Binder variants against an RNA methyltransferase: what the interface asks for

The binder covers a mostly polar surface of helices and loops on the target, an RNA methyltransferase. Basic and acidic side chains lie close together there, beside a small greasy patch and a stretch of exposed backbone. The binder is an antibody Fv, with a heavy chain and a light chain that both touch the target. All structures and binding effects described here are computed predictions; none has been measured at the bench.

Target sequence, which may be one domain of the protein: MATYKDIQIYIKSENGYVAKTCWIAHMKELHGLKPRISARRISPDKRMHPCPENKKADILAAFKHFGMVSS

Starting binder, heavy chain and light chain: VH: EVQLVESGGGLVQPGGSLRLSCAASGFTFSSAEMNWVRQAPGKGLEWVSYINPKRNRIYYADSVKGRFTISRDNAKNSLYLQMNSLRAEDTAVYYCARDLLDYSSGILSNGLDYWGQGTLVTVSS VL: DIVMTQSPLSLPVTPGEPASISCRSSQSLLISEDDSLLDWYLQKPGQSPQLLIYLASNRFSGVPDRFSGSGSGTDFTLKISRVEAEDVGVYYCMQGLEVVTFGQGTRLEIK

Structure prediction before any mutation:
Amino acid sequence: MATYKDIQIYIKSENGYVAKTCWIAHMKELHGLKPRISARRISPDKRMHPCPENKKADILAAFKHFGMVSS
Amino acid sequence: EVQLVESGGGLVQPGGSLRLSCAASGFTFSSAEMNWVRQAPGKGLEWVSYINPKRNRIYYADSVKGRFTISRDNAKNSLYLQMNSLRAEDTAVYYCARDLLDYSSGILSNGLDYWGQGTLVTVSS
Amino acid sequence: DIVMTQSPLSLPVTPGEPASISCRSSQSLLISEDDSLLDWYLQKPGQSPQLLIYLASNRFSGVPDRFSGSGSGTDFTLKISRVEAEDVGVYYCMQGLEVVTFGQGTRLEIK
Repeated sequence: MATYKDIQIYIKSENGYVAKTCWIAHMKELHGLKPRISARRISPDKRMHPCPENKKADILAAFKHFGMVSS
Repeated sequence: EVQLVESGGGLVQPGGSLRLSCAASGFTFSSAEMNWVRQAPGKGLEWVSYINPKRNRIYYADSVKGRFTISRDNAKNSLYLQMNSLRAEDTAVYYCARDLLDYSSGILSNGLDYWGQGTLVTVSS
Repeated sequence: DIVMTQSPLSLPVTPGEPASISCRSSQSLLISEDDSLLDWYLQKPGQSPQLLIYLASNRFSGVPDRFSGSGSGTDFTLKISRVEAEDVGVYYCMQGLEVVTFGQGTRLEIK
């Protein structure tokens, strides 16, 4: 399974921005993947920080790239 | 040795156009994320534009959207900024700068690790 | 837009003394538990900016170890343990999270 950093690097290389790990964790939950939870929540103010709608396609593309979901 | 050399600056009247170039050497330009940053005389730094290696992600500062176009020629190791409808507030030194991200090193940053010497654009009547 | 605020804007120092520059962002710059997308740059007189620190605390190659960065989230500090004459210039913080924005700059001068 790809690491959060692997996914962040891929998203950066394809889209030019660094996705937050909390967005990736949210997308794993939405797609039935078991997120690797850090020892602390990535966003101290909230247990879950929702992935913005306009970032979902980019993160899903990374999941497909790493074979985490069906293409 | 990484080198970035800007050219194409000069004096232009308001409403005019200029095209800036940045010649890159000493690294794999076709894999690098590239930026333009400007500095008005006596002022601070202002980011202008970004382009990724594949040219399918391009971003602009609001102050230049619709007037400036960033582009690149990976075969010529060159970055460009087409500036149209120039205004007095566009007067600045324009730098090209490379994004720090290197996939082989795994550094996850938007840092600008190398900058050119800059080229001066003056918009004045 | 993420607003970057530096303090002080002018910093006269005596050579050999420490210096400290503060940078605050209007939003958290965290991309993970440990990493914040915050850089420090120095622009020496008549020169282009140069990268000093990336990801809040990592010294870029060739930067003297008297420079150190600290902080996380919204509050960041650049420290120079012993200022030298060559350290004169304007220091900028930069966020790389949403579009790129720079702080206003801190002018470091020898008094």

Binder residues are numbered sequentially along each chain. In the starting model, heavy-chain Glu33 and Asp99 form salt bridges with target Lys12, heavy-chain Lys54 pairs with target Glu14, and heavy-chain Arg57 pairs with target Asp58 and also contacts target Asn15. Heavy-chain Leu108 sits against target Gln8, Ile9 and Val18. Light-chain Ile31 and Leu37 also meet Val18, while light-chain Leu97 rests on target Lys20. Each variant below is built on the best design so far, beginning with this one.

1. The substitution is light-chain isoleucine 31 to methionine. It may render the binder, relative to the best design so far, far less potent at binding the target. Ile31 touches target Val18, and its backbone hydrogen-bonds to target Gln8 and Thr21. The model gives no reliable placement for Met31, so the contacts cannot explain the large predicted loss. The starting design is kept.

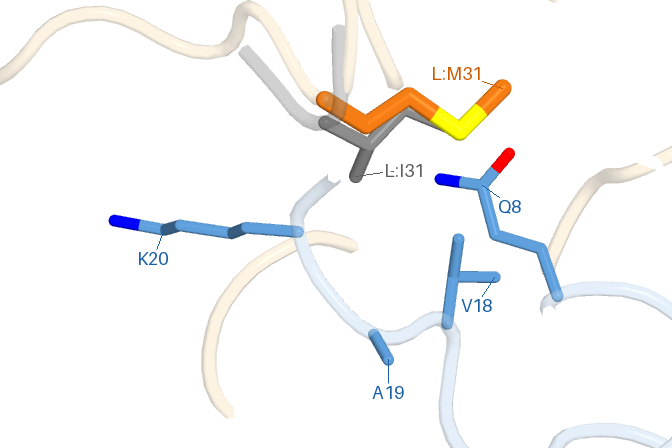
Light-chain isoleucine 31 to methionine, with the old side chain in gray, the new one in orange and target Gln8, Val18, Ala19 and Lys20 in blue. Throughout, dashed lines are the polar contacts of just the one model drawn; the text counts only contacts that most of the models share.

2. The substitution is heavy-chain glutamate 33 to histidine. Here is the call: predicted binding is up. Glu33 forms a salt bridge with target Lys12. His33 gives that up, and instead its side chain hydrogen-bonds to the backbone of target Ser13 and rests against that residue. Heavy-chain Tyr50 also gains a hydrogen bond to the backbone of target Gly16. A polar, aromatic side chain may simply suit Ser13 better than an acid does. His33 is carried forward.

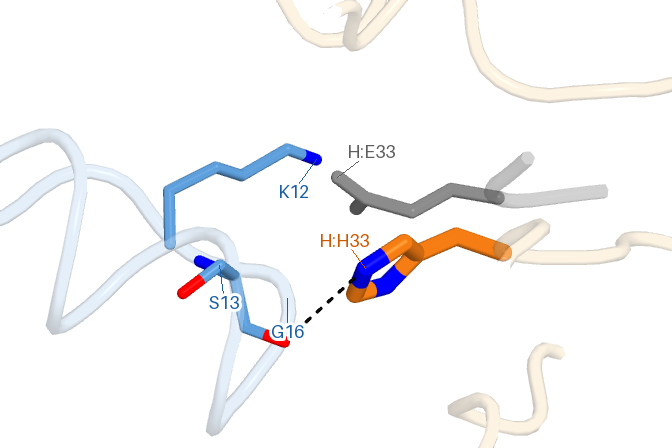
Heavy-chain glutamate 33 to histidine, shown with target Lys12, Ser13 and Gly16.

3. Two substitutions come together: heavy-chain glycine 106 to arginine and light-chain serine 32 to asparagine. The variant is predicted to gain affinity for the target. Gly106 makes only slight contact with target Lys5 and Ile9. Arg106 forms a salt bridge with target Asp6, lies against Ile9 and hydrogen-bonds to Lys5 through its own backbone. Asn32 makes fuller contact with target Thr21 than Ser32 does. The opposite charges of Arg106 and Asp6 probably help, but the pair cannot show which change matters more. Both are carried forward.

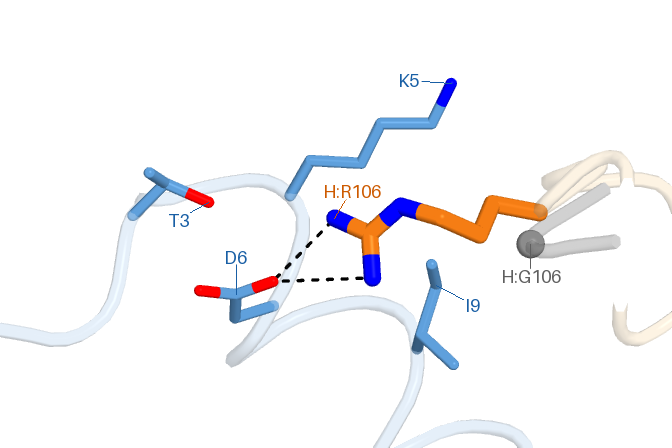
Heavy-chain glycine 106 to arginine, shown with target Thr3, Lys5, Asp6 and Ile9.

4. The substitution is light-chain asparagine 32 to histidine. The predicted affinity it confers trails that of the best design so far. Asn32 rests against target Thr21, and His32 does the same, so the listed contacts do not account for the drop. Asn32 stays.

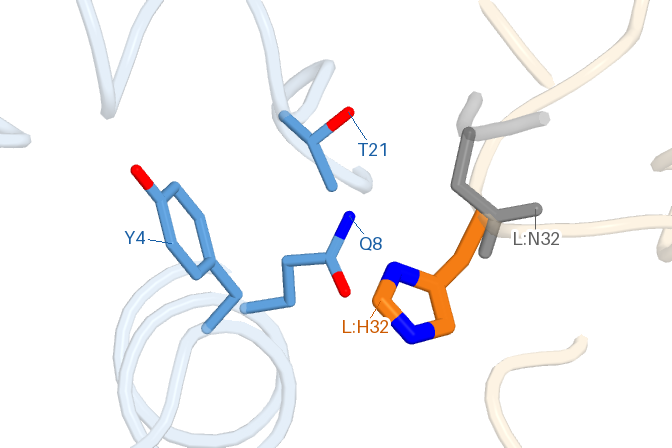
Light-chain asparagine 32 to histidine, shown with target Tyr4, Gln8 and Thr21.

5. The substitution is light-chain isoleucine 31 to phenylalanine. It may render the binder about as potent at binding the target as the best design so far. Phe31 keeps contact with target Val18 and the backbone hydrogen bond with target Thr21. It loses the backbone bond to target Gln8 but gains contact with target Lys20. The larger hydrophobic surface may offset the lost bond. With no predicted gain, Ile31 stays.

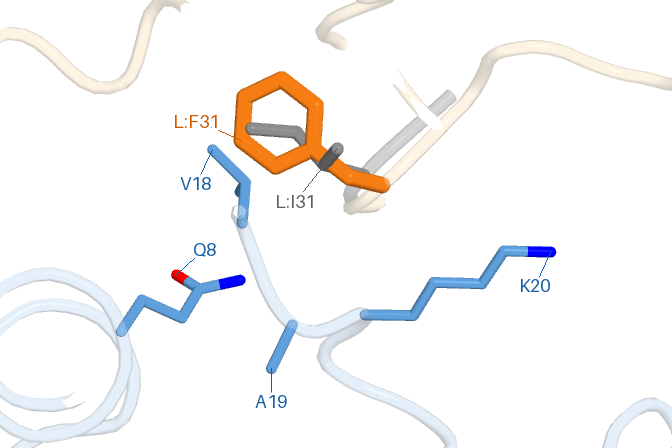
Light-chain isoleucine 31 to phenylalanine, shown with target Gln8, Val18, Ala19 and Lys20.

6. Two substitutions come together: heavy-chain leucine 108 to lysine and light-chain isoleucine 31 to leucine. Here is the call: predicted binding is far down. Leu108 covers target Gln8, Ile9 and Val18, whereas Lys108 finds no lasting partner. Leu31 still meets Val18 and bonds with Thr21, but loses the bond to Gln8. Heavy-chain Arg106 also loses its links to target Lys5 and Asp6, and light-chain Leu37 leaves Val18. New contacts from heavy-chain Tyr50 to target Asn15 do not make up for this. A charged lysine is probably a poor replacement on a greasy patch, though the pair leaves the blame shared. Neither change is kept.

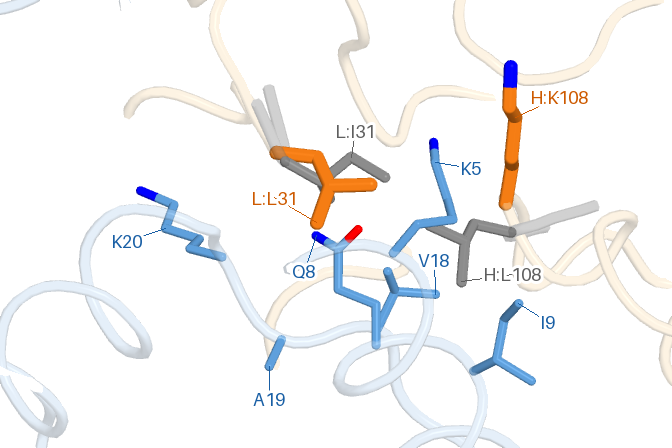
Light-chain isoleucine 31 to leucine and heavy-chain leucine 108 to lysine, shown with target Lys5, Gln8, Ile9, Val18, Ala19 and Lys20.

7. The substitution is heavy-chain arginine 57 to tyrosine. The variant is predicted to lose affinity for the target. Arg57 hydrogen-bonds to target Asn15, lies against it and forms a salt bridge with target Asp58. Tyr57 keeps both contacts with Asn15 but not the salt bridge. Tyrosine carries no positive charge to pair with Asp58, which likely explains the loss. Arg57 stays.

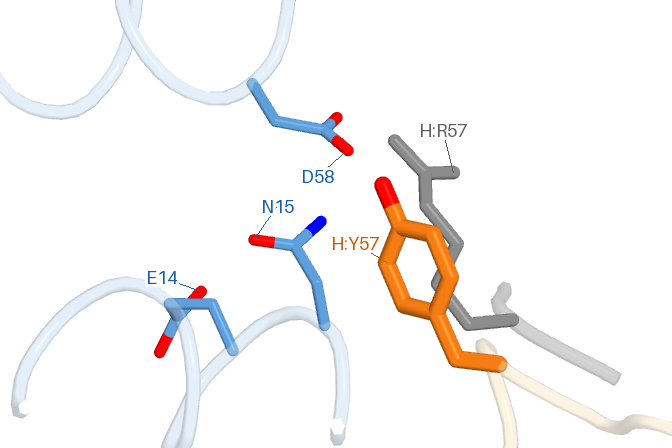
Heavy-chain arginine 57 to tyrosine, shown with target Glu14, Asn15 and Asp58.

8. Two substitutions come together: heavy-chain lysine 54 to glutamine and heavy-chain arginine 57 to glycine. The predicted affinity they confer trails that of the best design so far by a wide margin. Lys54 loses its salt bridge with target Glu14, and Gln54 only grazes Ser13 and Glu14. Gly57 gives up the link to Asp58 and nearly all contact with Asn15. Tyr50 also loses its bond to Gly16. Removing two positive charges beside acidic target residues is a likely cause, though the two cannot be separated. Lys54 and Arg57 stay.

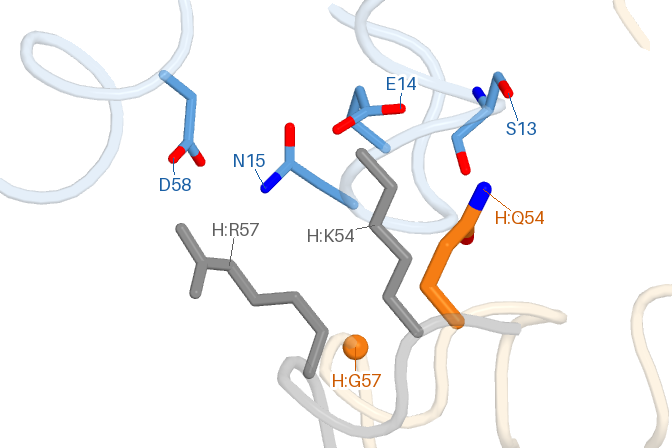
Heavy-chain arginine 57 to glycine and lysine 54 to glutamine, shown with target Ser13, Glu14, Asn15 and Asp58.

9. Two substitutions come together: heavy-chain arginine 57 to tyrosine and heavy-chain tyrosine 59 to threonine. They may render the binder, relative to the best design so far, far less potent at binding the target. Tyr57 touches target Asn15 and Tyr17 but lacks the salt bridge to Asp58. Tyr59 hydrogen-bonds to the backbone of Asn15, while the smaller Thr59 makes no stable contact. A new salt bridge between light-chain Glu98 and target Lys55 does not rescue the variant. The drop is larger than with tyrosine 57 alone, so losing Tyr59 appears to add a cost. Both original residues stay.

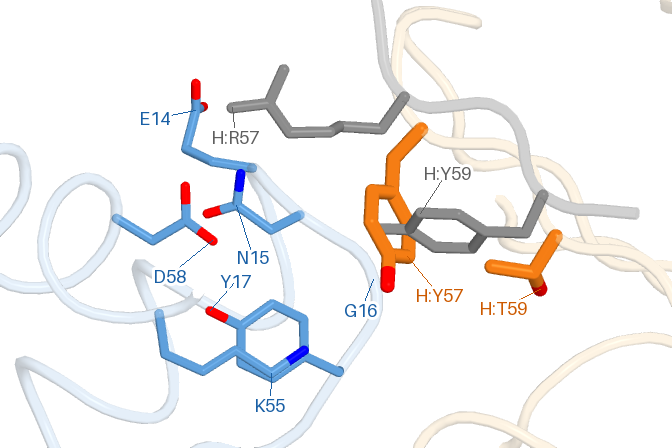
Heavy-chain arginine 57 to tyrosine and tyrosine 59 to threonine, shown with target Glu14, Asn15, Gly16, Tyr17, Lys55 and Asp58.

10. Two substitutions come together: heavy-chain asparagine 52 to phenylalanine and heavy-chain aspartate 99 to glutamate. Here is the call: predicted binding is far down. Asn52 hydrogen-bonds to the backbone of target Glu14. Phe52 spreads over Ser13, Glu14 and Gly16 without that bond, which its nonpolar side chain cannot make. Glu99 keeps the salt bridge with Lys12. His33 loses contact with Ser13, and Lys54 loses Glu14. The contacts point towards Phe52, but the pair does not prove it. Asn52 and Asp99 stay.

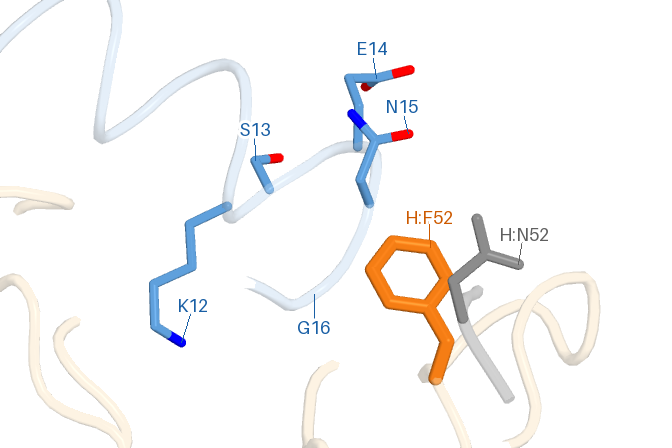
Heavy-chain asparagine 52 to phenylalanine, shown with target Lys12, Ser13, Glu14, Asn15 and Gly16.

11. The substitution is heavy-chain tyrosine 50 to asparagine. The variant is predicted to keep roughly the affinity of the best design so far. Tyr50 rests on target Gly16 and bonds to its backbone; the shorter Asn50 holds no lasting contact. His33 shifts from Ser13 to touch Gly16 and bond to the backbone of Lys12, which may compensate. Tyr50 stays.

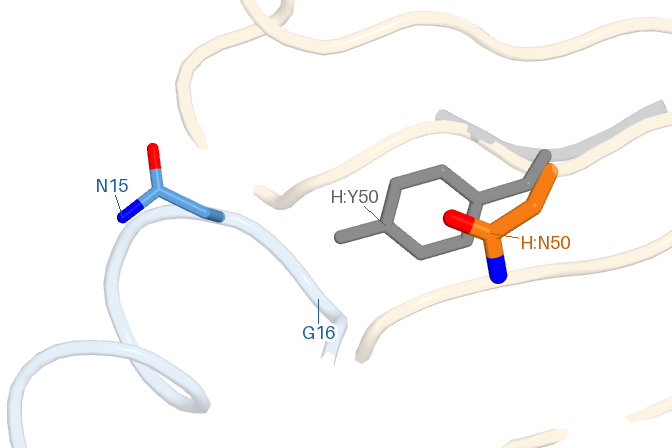
Heavy-chain tyrosine 50 to asparagine, shown with target Asn15 and Gly16.

12. Two substitutions come together: heavy-chain aspartate 99 to glycine and heavy-chain arginine 106 to threonine. The predicted affinity they confer about equals that of the best design so far. Gly99 drops the salt bridge with Lys12. Thr106 keeps the backbone bond to Lys5 but loses Asp6 and Ile9. Contacts alone do not explain why losing two salt bridges costs so little. Asp99 and Arg106 stay.

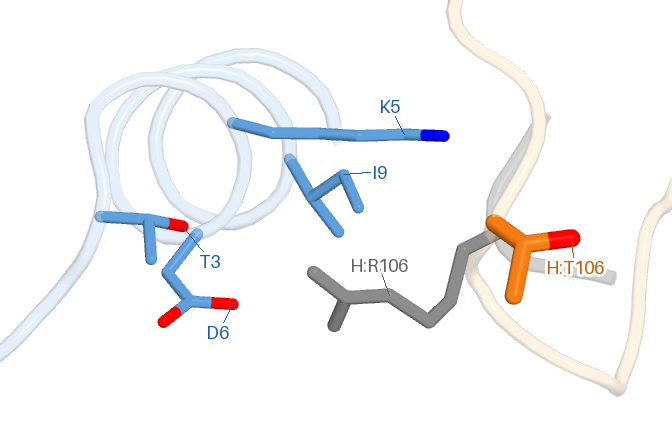
Heavy-chain arginine 106 to threonine, shown with target Thr3, Lys5, Asp6 and Ile9.

13. Two substitutions come together: heavy-chain arginine 57 to tyrosine and heavy-chain serine 109 to tryptophan. They may render the binder, relative to the best design so far, far less potent at binding the target. Tyr57 contacts Glu14 and Asn15 but again misses Asp58. Ser109 bonds to Lys12 through its backbone; Trp109 lies against Lys12 without that bond. Tyr50 also loses its bond to Gly16. Tyrosine 57 alone costs less, so the bulky tryptophan probably adds to the loss. Arg57 and Ser109 stay.

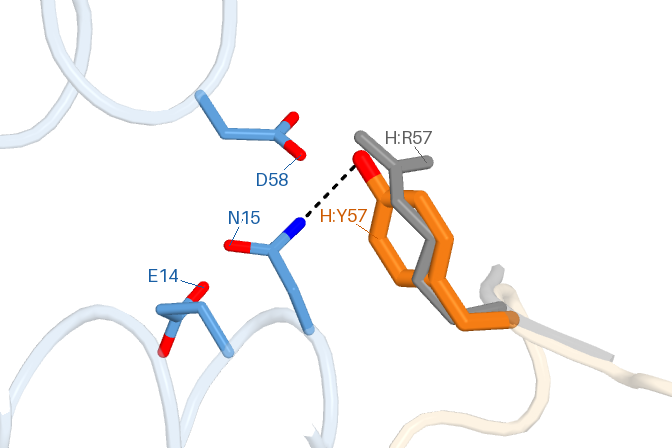
Heavy-chain arginine 57 to tyrosine, shown with target Glu14, Asn15 and Asp58.

14. Two substitutions come together: heavy-chain asparagine 52 to tyrosine and heavy-chain asparagine 110 to glutamine. Here is the call: predicted binding is down. Tyr52 keeps the bond to the Glu14 backbone and adds contact with Glu14, Asn15 and Gly16. Gln110 keeps its bond to Lys12 and adds one to the Gly16 backbone. His33 loses contact with Ser13, but the contacts overall do not explain the drop. Both asparagines stay.

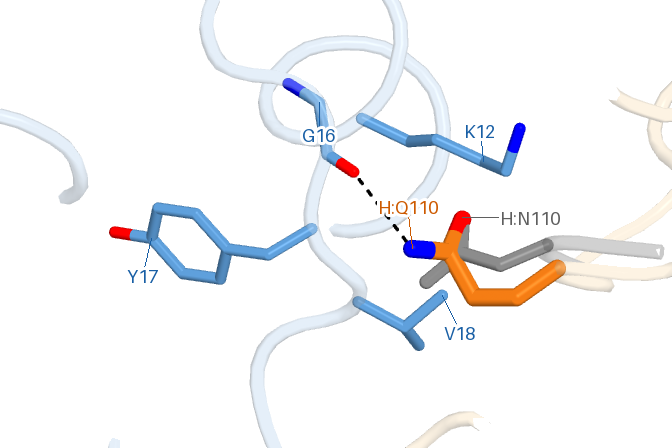
Heavy-chain asparagine 110 to glutamine, shown with target Lys12, Gly16, Tyr17 and Val18.

15. Two substitutions come together: heavy-chain arginine 57 to lysine and heavy-chain leucine 108 to phenylalanine. The variant is predicted to lose affinity for the target. Lys57 keeps every listed contact with Asn15 and Asp58. Phe108 keeps Gln8, Ile9 and Val18 and adds Lys5, while heavy-chain Tyr103 gains Ile9. The contacts leave the loss unexplained. Arg57 and Leu108 stay.

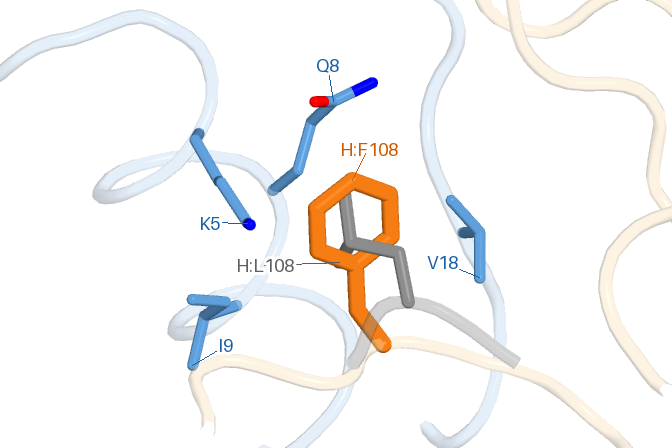
Heavy-chain leucine 108 to phenylalanine, shown with target Lys5, Gln8, Ile9 and Val18.

The overall best design is therefore the one from variant 3, carrying heavy-chain His33 and Arg106 with light-chain Asn32. It is predicted to bind far better than the start, with moderate confidence in its modelled interface.

Best design, heavy chain and light chain: VH: EVQLVESGGGLVQPGGSLRLSCAASGFTFSSAHMNWVRQAPGKGLEWVSYINPKRNRIYYADSVKGRFTISRDNAKNSLYLQMNSLRAEDTAVYYCARDLLDYSSRILSNGLDYWGQGTLVTVSS VL: DIVMTQSPLSLPVTPGEPASISCRSSQSLLINEDDSLLDWYLQKPGQSPQLLIYLASNRFSGVPDRFSGSGSGTDFTLKISRVEAEDVGVYYCMQGLEVVTFGQGTRLEIK

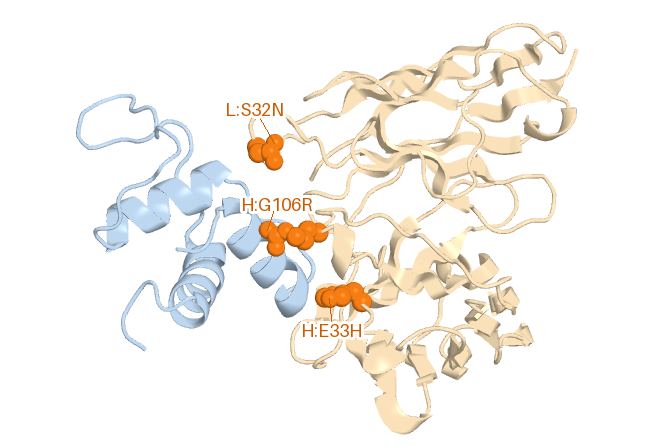
The whole complex, with the target in pale blue, the binder in pale orange and the side chains changed from the start as orange spheres.

What this target wants from a binder

The predictions favor a positive charge at heavy-chain 57, facing Asp58 and Asn15. Arginine is the safest choice, since tyrosine alone costs affinity and lysine is tested only in a losing pair. Lysine at 54 suits Glu14, though its share is not isolated. Polar asparagine at 52 and tyrosine at 59 serve the nearby backbone, and bulky aromatics at 52 appear only in losing pairs.

Heavy-chain 33 favors histidine over glutamate. Leucine at 108 suits the patch around Ile9 and Val18; lysine and phenylalanine there both occur in losing pairs. A small serine at 109 looks preferable to tryptophan. Arginine at 106 arrives with a gain, yet its value is uncertain because threonine there, paired with glycine 99, costs almost nothing. Tyrosine 50 is also replaceable by asparagine.

On the light chain, position 31 accepts isoleucine or phenylalanine but not methionine, and 32 favors asparagine over histidine. The broad caution is to avoid stripping positive charge near Glu14 and Asp58, and not to trust added contact alone: several variants gain contacts and are still predicted to bind less well.